# How a nanobody meets an anti-sigma factor antagonist

The starting design is a 112-residue nanobody set against a mostly helical surface of its target, an anti-sigma factor antagonist from Pseudomonadota.

Target sequence: MMQVDVRDDAGIVLIEPTGDIDGKTAPDFQDQVLVRVQPGARIVLNLARVPFMSSAGLRSMLLIYREAKSRGAKVVLAQVNKDIRGSMSATGFLSFFVVCDSVQDGMREAGG

Starting binder: EVQLVESGGGLVQAGGSLRLSCVASGIKDSDFLMAWYRQPPGNERDWVATILFDLTSYADSVKGRFTVSRDNAKNTLYLQMNSLEPEDTATYYCWDLFYDIWGQGTLVTVSS

The predicted pose of the binder on its target:
């Protein structure tokens, strides 16, 4: 089971997974995020403690993106490391997400 | 069995056009993220274009000249390449994120 910390901060749901998101952990990560994707939800997904994301993790991100779009929810990514950014860029996936360098910027973006 | 098969490559003069096809078999869900990559001779495989649902994105080097599209009824991904340049010479591959599979590639040679 993957550790995912969740808290509400000024009407924004901050979700902070810890550890690699790969074939073993991606389903649990996905389920824990999706339960927060409510109509109109404002979510910051802070990846500061995620060193690695495999193609399985990217698939989970795809499904999260689809659900968020369907429900009018907003999911902002924060603190995505260089390797994960590279993987997202190499697949053209990066352009579909709002990505911020800090949680503070992510909170501001999700609130707007 | 899930397979991707590219076709449509060939020799073309600079300024010309080609349309590549990637037929996907064994795939049930049309909402996949699919992409085109290319590998120039002696170089690494580079991202070209991505389609996700009705959204598209392109590498800067091909923006405005290449168009990615998909026919879900035929499970076929297309890449329309216009205003081709010698620098577009490469083996072109299609990729499906959900199954993490690649096609065998189709060679495009652009002569001056």
């Amino acid at each position: 089971m993957m550790q995912v910390d969740v808290r509400d901060d000024a009407g924004i749901v901050l979700i902070e997974p810890t550890g690699d998101i790969d074939g073993k952990t991606a389903p649990d990560f996905q389920d824990q995020v999706l339960v927060r994707v409510q109509p109109g939800a404002r979510i910051v997904l802070n990846l500061a403690r995620v060193p690695f994301m495999s193609s399985a993790g990217l698939r989970s991100m795809l499904l999260i993106y689809r659900e968020a779009k369907s429900r009018g929810a907003k999911v902002v990514l924060a603190q995505v490391n260089k390797d994960i950014r590279g993987s997202m860029s190499a697949t053209g996936f990066l352009s579909f997400f709002v990505v911020c360098d800090s949680v503070q910027d992510g909170m501001r973006e999700a609130g707007g | 069995e899930v397979q991707l098969v590219e076709s449509g490559g060939g020799l073309v003069q600079a300024g010309g056009s080609l349309r590549l096809s990637c037929v996907a078999s064994g795939i049930k869900d049309s909402d996949f993220l699919m992409a085109w990559y290319r590998q120039p001779p002696g170089n690494e495989r580079d991202w070209v274009a991505t389609i996700l649902f009705d959204l598209t994105s392109y590498a800067d080097s091909v923006k405005g000249r290449f168009t990615v599209s998909r026919d879900n009824a035929k499970n076929t991904l297309y890449l329309q390449m216009n205003s081709l340049e010698p620098e577009d010479t490469a083996t072109y591959y299609c990729w499906d994120l959900f199954y993490d599979i690649w096609g065998q590639g189709t060679l495009v040679t652009v002569s001056s």

All structures and outcomes here are computed predictions about the interface, not measurements. Residues are numbered sequentially along each chain, not by an antibody scheme.

The binder's three loops, CDR1 to CDR3, lay Leu33, Leu52 and Leu97 across a hydrophobic patch formed by target Leu58, Leu62, Phe93 and Phe96. Target Arg59, Tyr65, Arg66 and Lys69 border this patch, while the binder's framework residues Tyr37 and Trp47 meet the target stretch from Ala90 to Gly92. Every substitution is made in the binder, on the best design so far, called the parent sequence.

## Around the hydrophobic patch

Q: What does Leu52His do in CDR2?

A: Predicted binding is weaker. Leucine rests against target Leu62, Tyr65 and Phe96, which may suit a polar histidine poorly. The variant cannot be placed reliably, so its contacts are unknown.

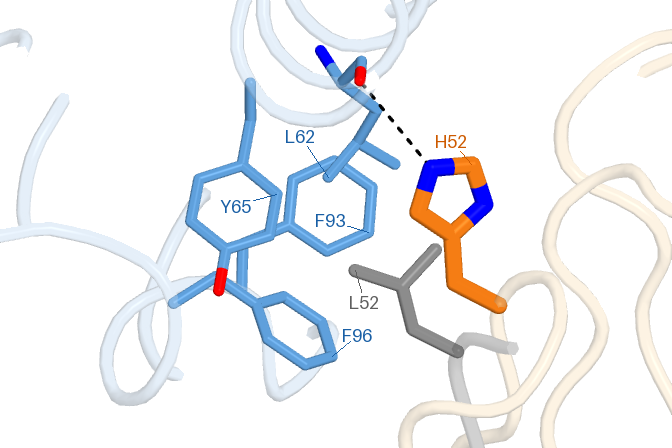
Leu52His, with the old side chain in gray, the new one in orange, and target Leu62, Tyr65, Phe93 and Phe96 in blue. These views use one predicted model apiece and draw its polar contacts as dashes; the discussion ignores those that don't recur across predictions.

Q: How does Phe32Ser fare in CDR1?

A: Predicted binding is much stronger, and this variant becomes the parent sequence. Phenylalanine has no consistent target contact, and serine only grazes target Leu62. Binder Leu97 now reaches target Phe93, and binder Thr50 meets target Gly92. Binder Asp31 trades its salt bridge to target Arg66 for packing, while binder Leu55 leaves target Tyr65. Removing the bulky ring may let the loops settle differently.

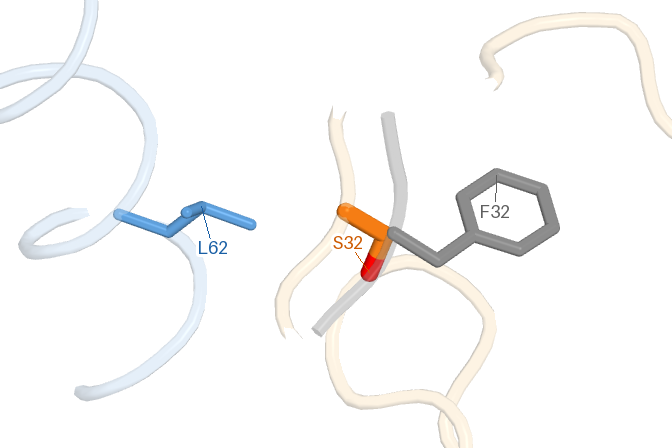
Phe32Ser beside target Leu62.

Q: What about Leu55Asp in CDR2?

A: Predicted affinity is lower. Like leucine, aspartate lies against target Phe96, and it adds a hydrogen bond to target Tyr65 and a salt bridge to target Lys69. The cost of holding a charge against an aromatic face may outweigh those bonds.

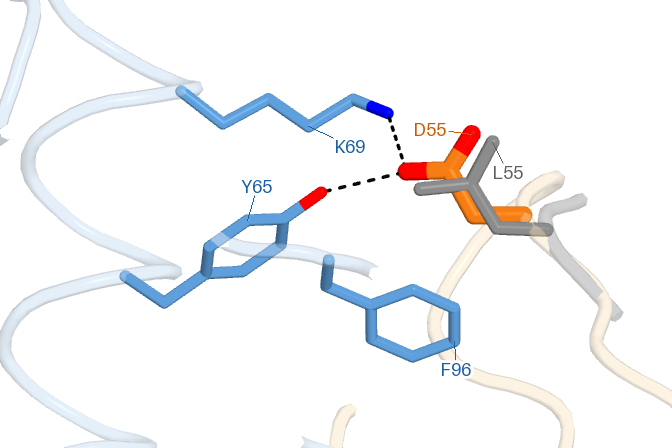
Leu55Asp with target Tyr65, Lys69 and Phe96.

Q: What follows from Trp95Tyr in CDR3?

A: It is predicted to be strongly deleterious. Tryptophan presses against target Thr91, whereas tyrosine finds no lasting contact. The smaller ring probably cannot fill the same space.

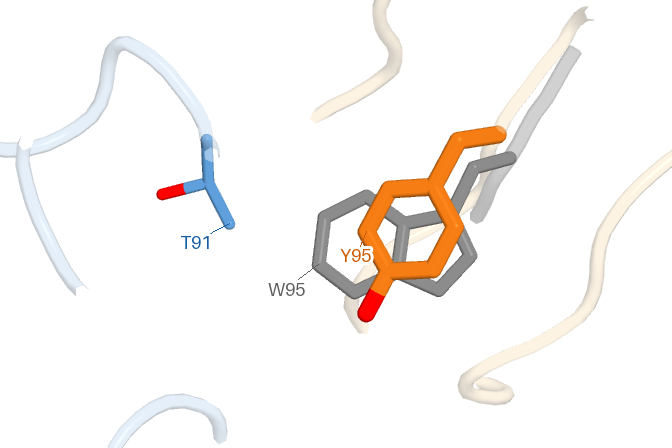
Trp95Tyr near target Thr91.

## The Tyr65 and Arg66 edge

Q: What happens with Leu55Gly?

A: It is predicted to be beneficial, and joins Phe32Ser in the parent sequence. Glycine gives up most of leucine's contact with target Phe96, and binder Thr50 and Ser57 also leave that ring. However, binder Asp54 now lies against target Tyr65, hydrogen-bonds to it and forms a salt bridge with target Lys69. Glycine's flexibility may let the loop make these bonds from a more favorable position than Asp55 does.

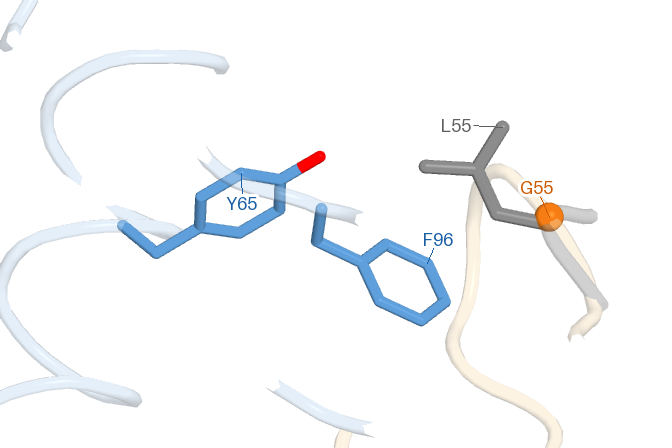
Leu55Gly with target Tyr65 and Phe96.

Q: How does Asp31Leu in CDR1 compare?

A: Predicted binding is weaker. Both side chains touch target Arg66, but leucine cannot complement its positive charge. Binder Phe98 also loses contact with target Arg59 and Leu63, which may contribute.

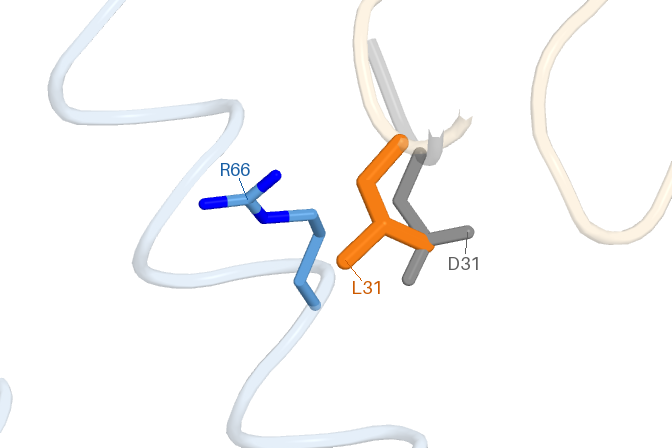
Asp31Leu beside target Arg66.

Q: What is the effect of Leu52Val?

A: Predicted affinity is much lower. Valine keeps target Tyr65 and Phe96 but misses Leu62. Binder Leu33 picks up that contact, yet binder Phe53 and Asp54 both lose target Tyr65. Leucine's extra length seems to span the patch and support its neighbors.

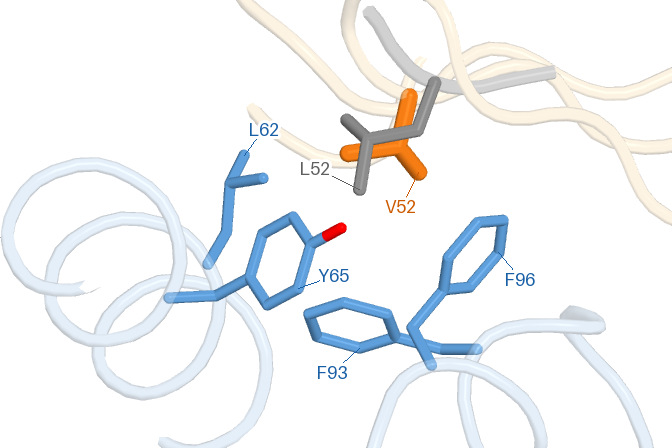
Leu52Val among target Leu62, Tyr65, Phe93 and Phe96.

Q: And Asp54Trp, further along CDR2?

A: Predicted binding is much weaker. Tryptophan spreads over target Leu62, Tyr65, Arg66, Lys69 and Phe96, but aspartate's hydrogen bond and salt bridge disappear, and binder Leu52 and Phe53 come away from target Tyr65. Broader coverage apparently does not repay those losses.

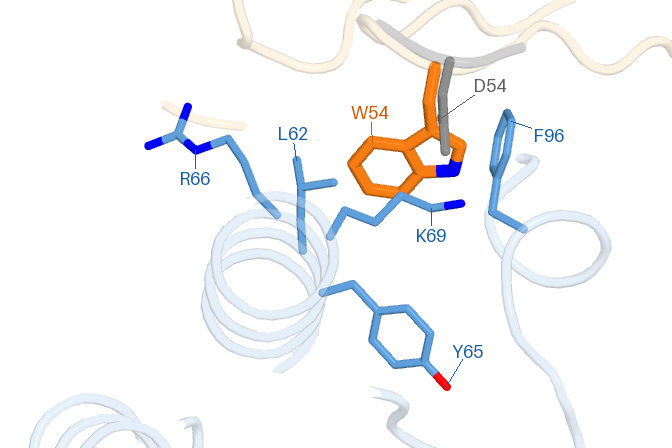
Asp54Trp with target Leu62, Tyr65, Arg66, Lys69 and Phe96.

Q: What does Phe53Tyr change?

A: The substitution is predicted to be deleterious. The ring stays on target Tyr65 and Arg66 but loses Lys69, and binder Leu97 slips off target Phe93 while gaining Arg59. Accommodating the added hydroxyl may shift the fit.

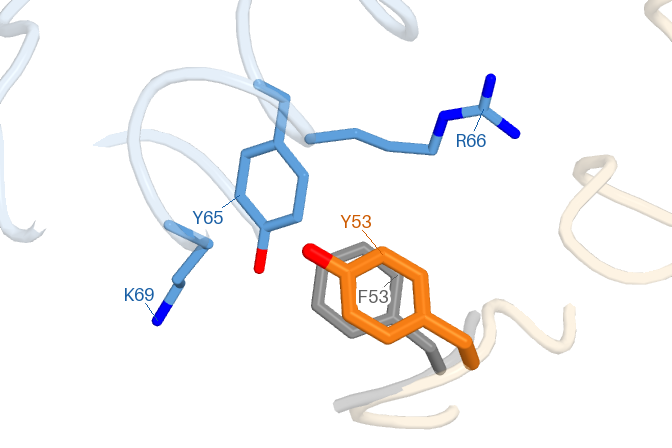
Phe53Tyr beside target Tyr65, Arg66 and Lys69.

## Facing the stretch from Thr91 to Phe96

Q: How does Thr56Val fare in CDR2?

A: Predicted affinity is lower. Either residue only brushes target Phe96, but with valine, binder Asp54 loses its bonds to target Tyr65 and Lys69. Since the two side chains are similar in size, threonine's hydroxyl may help shape the loop.

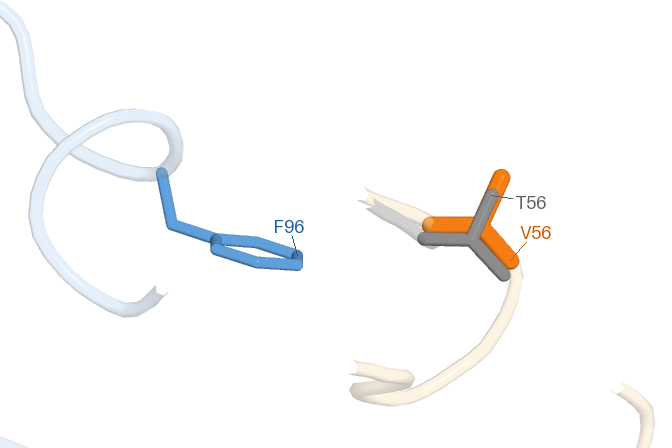
Thr56Val near target Phe96.

Q: What comes of Ala35Gly, at the end of CDR1?

A: It is predicted to be highly deleterious. Alanine's faint contact with target Thr91 vanishes, and binder Asp54 disengages from target Tyr65 and Lys69, although binder Ser57 gains a hydrogen bond to target Ser95. The methyl group plausibly supports the binder's own structure.

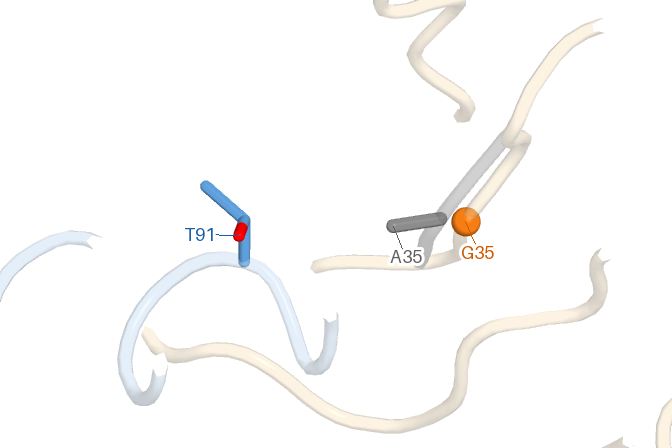
Ala35Gly near target Thr91.

Q: What about Thr50Val in CDR2?

A: Predicted binding is far weaker. Valine still sits against target Gly92 but cannot reproduce threonine's hydrogen bond to the backbone of target Thr91. Binder Ser57 also loses its bond to the target Gly92 backbone. This stretch of main chain appears to need polar partners.

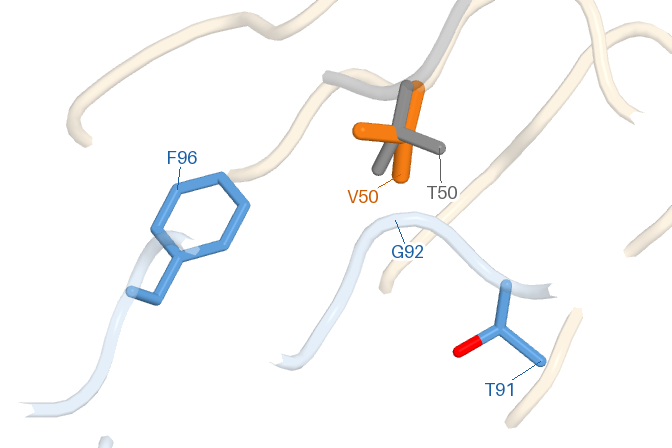
Thr50Val with target Thr91, Gly92 and Phe96.

Q: How does Leu33Ile in CDR1 turn out?

A: Predicted affinity is far lower. Leucine contacts target Phe93, whereas isoleucine meets target Leu62. Binder Leu97 loses target Leu58 and Phe93, and binder Phe98 loses target Arg59. Branching nearer the backbone may unsettle CDR3, despite new contacts from binder Ser57 to target Ser95 and Phe96.

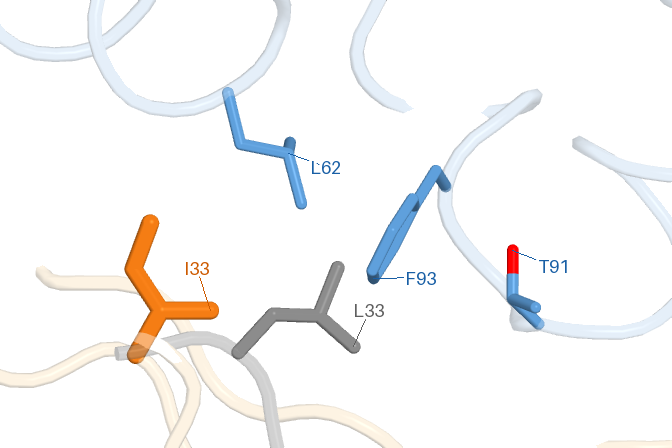
Leu33Ile with target Leu62, Thr91 and Phe93.

## CDR3 against the helix

Q: What does Leu97His do?

A: Predicted binding is much weaker. Leucine nestles among target Leu58, Leu62 and Phe93, where a polar ring is likely a poor match. The variant's placement is too uncertain to show what histidine does.

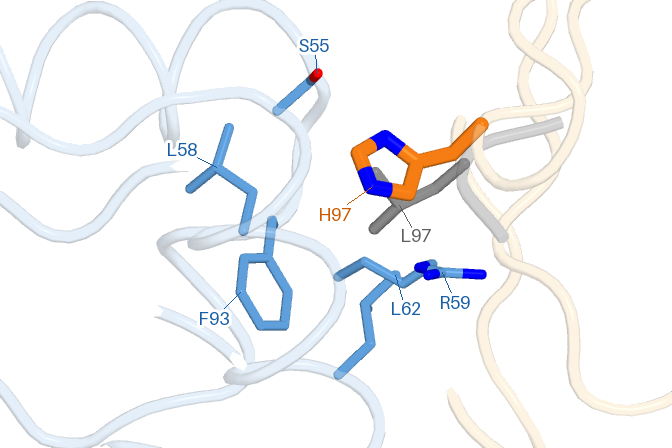
Leu97His with target Ser55, Leu58, Arg59, Leu62 and Phe93.

Q: And Phe98Asp, next door?

A: This is predicted to be strongly deleterious. Phenylalanine covers target Arg59, Leu62 and Leu63, while aspartate merely skims Arg59 and Leu62 and forms no salt bridge. A broad nonpolar surface seems more useful here than an opposite charge.

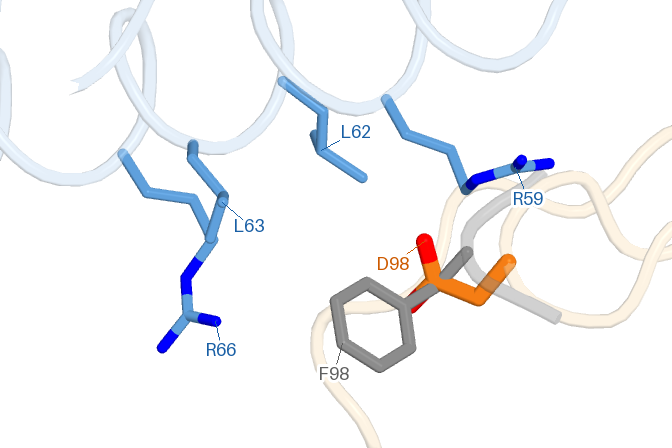
Phe98Asp with target Arg59, Leu62, Leu63 and Arg66.

## The margins of CDR2 and CDR1

Q: What happens with Thr56Ala?

A: Predicted binding is weaker. Contact with target Phe96 remains marginal, but binder Asp54 loses its hydrogen bond and packing with target Tyr65. Alanine, like valine, lacks a hydroxyl, which fits the idea that threonine helps arrange the loop.

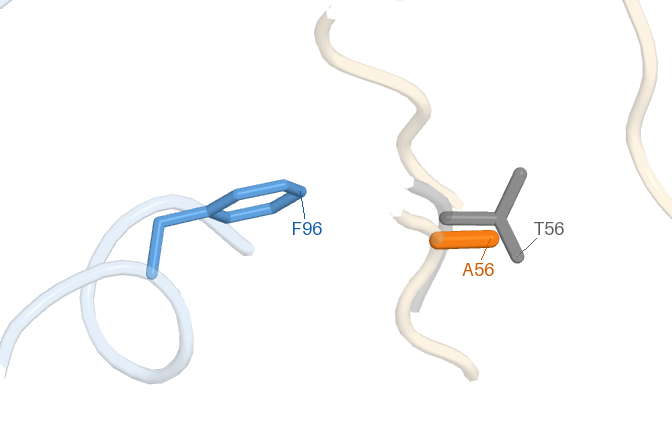
Thr56Ala near target Phe96.

Q: How does Asp29Leu fare?

A: Predicted affinity is lower. Aspartate forms a salt bridge with target Arg66, and leucine has no persistent target partner. A new backbone hydrogen bond from binder Asp31 to that arginine apparently does not compensate.

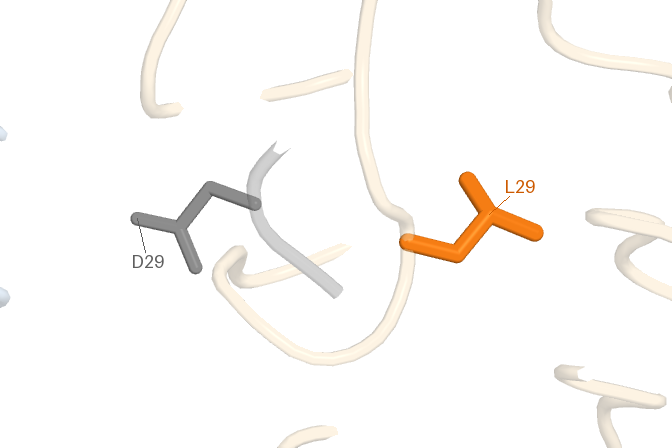
Asp29Leu, with the old binder laid onto the new pose and no target residue close enough to draw.

Q: What is the effect of Ser32Leu?

A: Predicted binding is far weaker. Where serine hardly reaches target Leu62, leucine packs against both Leu62 and Arg66. But binder Asp31 loses target Arg66, and binder Leu97 loses target Phe93. As with the original phenylalanine, bulk here seems to interfere with contacts elsewhere.

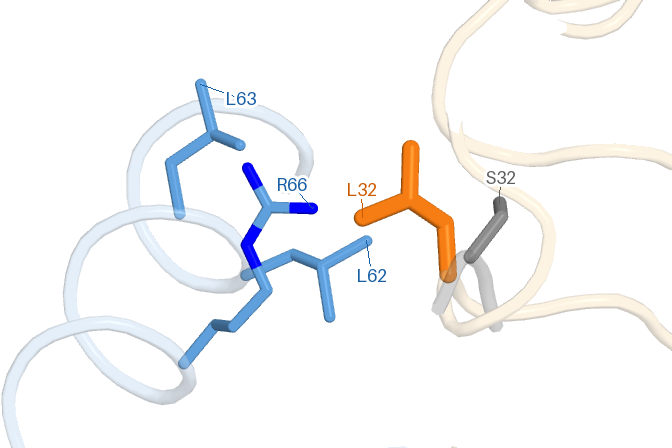
Ser32Leu with target Leu62, Leu63 and Arg66.

## The whole interface

The best design is Phe32Ser/Leu55Gly. Its predicted binding is much stronger than that of the starting design, and its interface is modelled with confidence.

Final binder: EVQLVESGGGLVQAGGSLRLSCVASGIKDSDSLMAWYRQPPGNERDWVATILFDGTSYADSVKGRFTVSRDNAKNTLYLQMNSLEPEDTATYYCWDLFYDIWGQGTLVTVSS

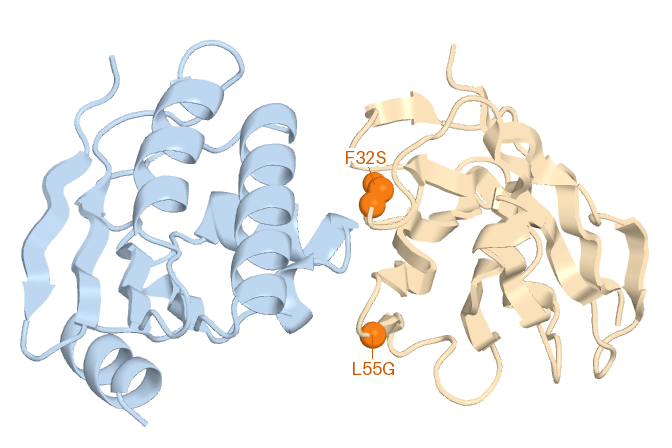
The final complex, with the target in pale blue, the binder in pale orange and the side chains that differ from the start as orange spheres.

The predictions favor a closely fitted nonpolar center: binder Leu33, Leu52 and Leu97 on the hydrophobic patch, Phe53 and Phe98 along the helix, and Trp95 against target Thr91. Around it, they favor precisely placed polar groups, with binder Thr50 and Ser57 bonding to the target backbone, Asp54 engaging target Tyr65 and Lys69, and Asp29 and Asp31 near target Arg66. Binder Tyr37, Trp47 and Asp100 also make contacts, but no variant tests them.

At binder positions that hardly touch the target, the predictions prefer serine at 32, alanine at 35, glycine at 55 and threonine at 56, probably because these let other residues sit well. They argue against bulk at 32, polar replacements in the nonpolar center, and hydrophobic replacements for the bordering aspartates. Even conservative changes of shape at 33, 52, 53 and 95 lower predicted affinity.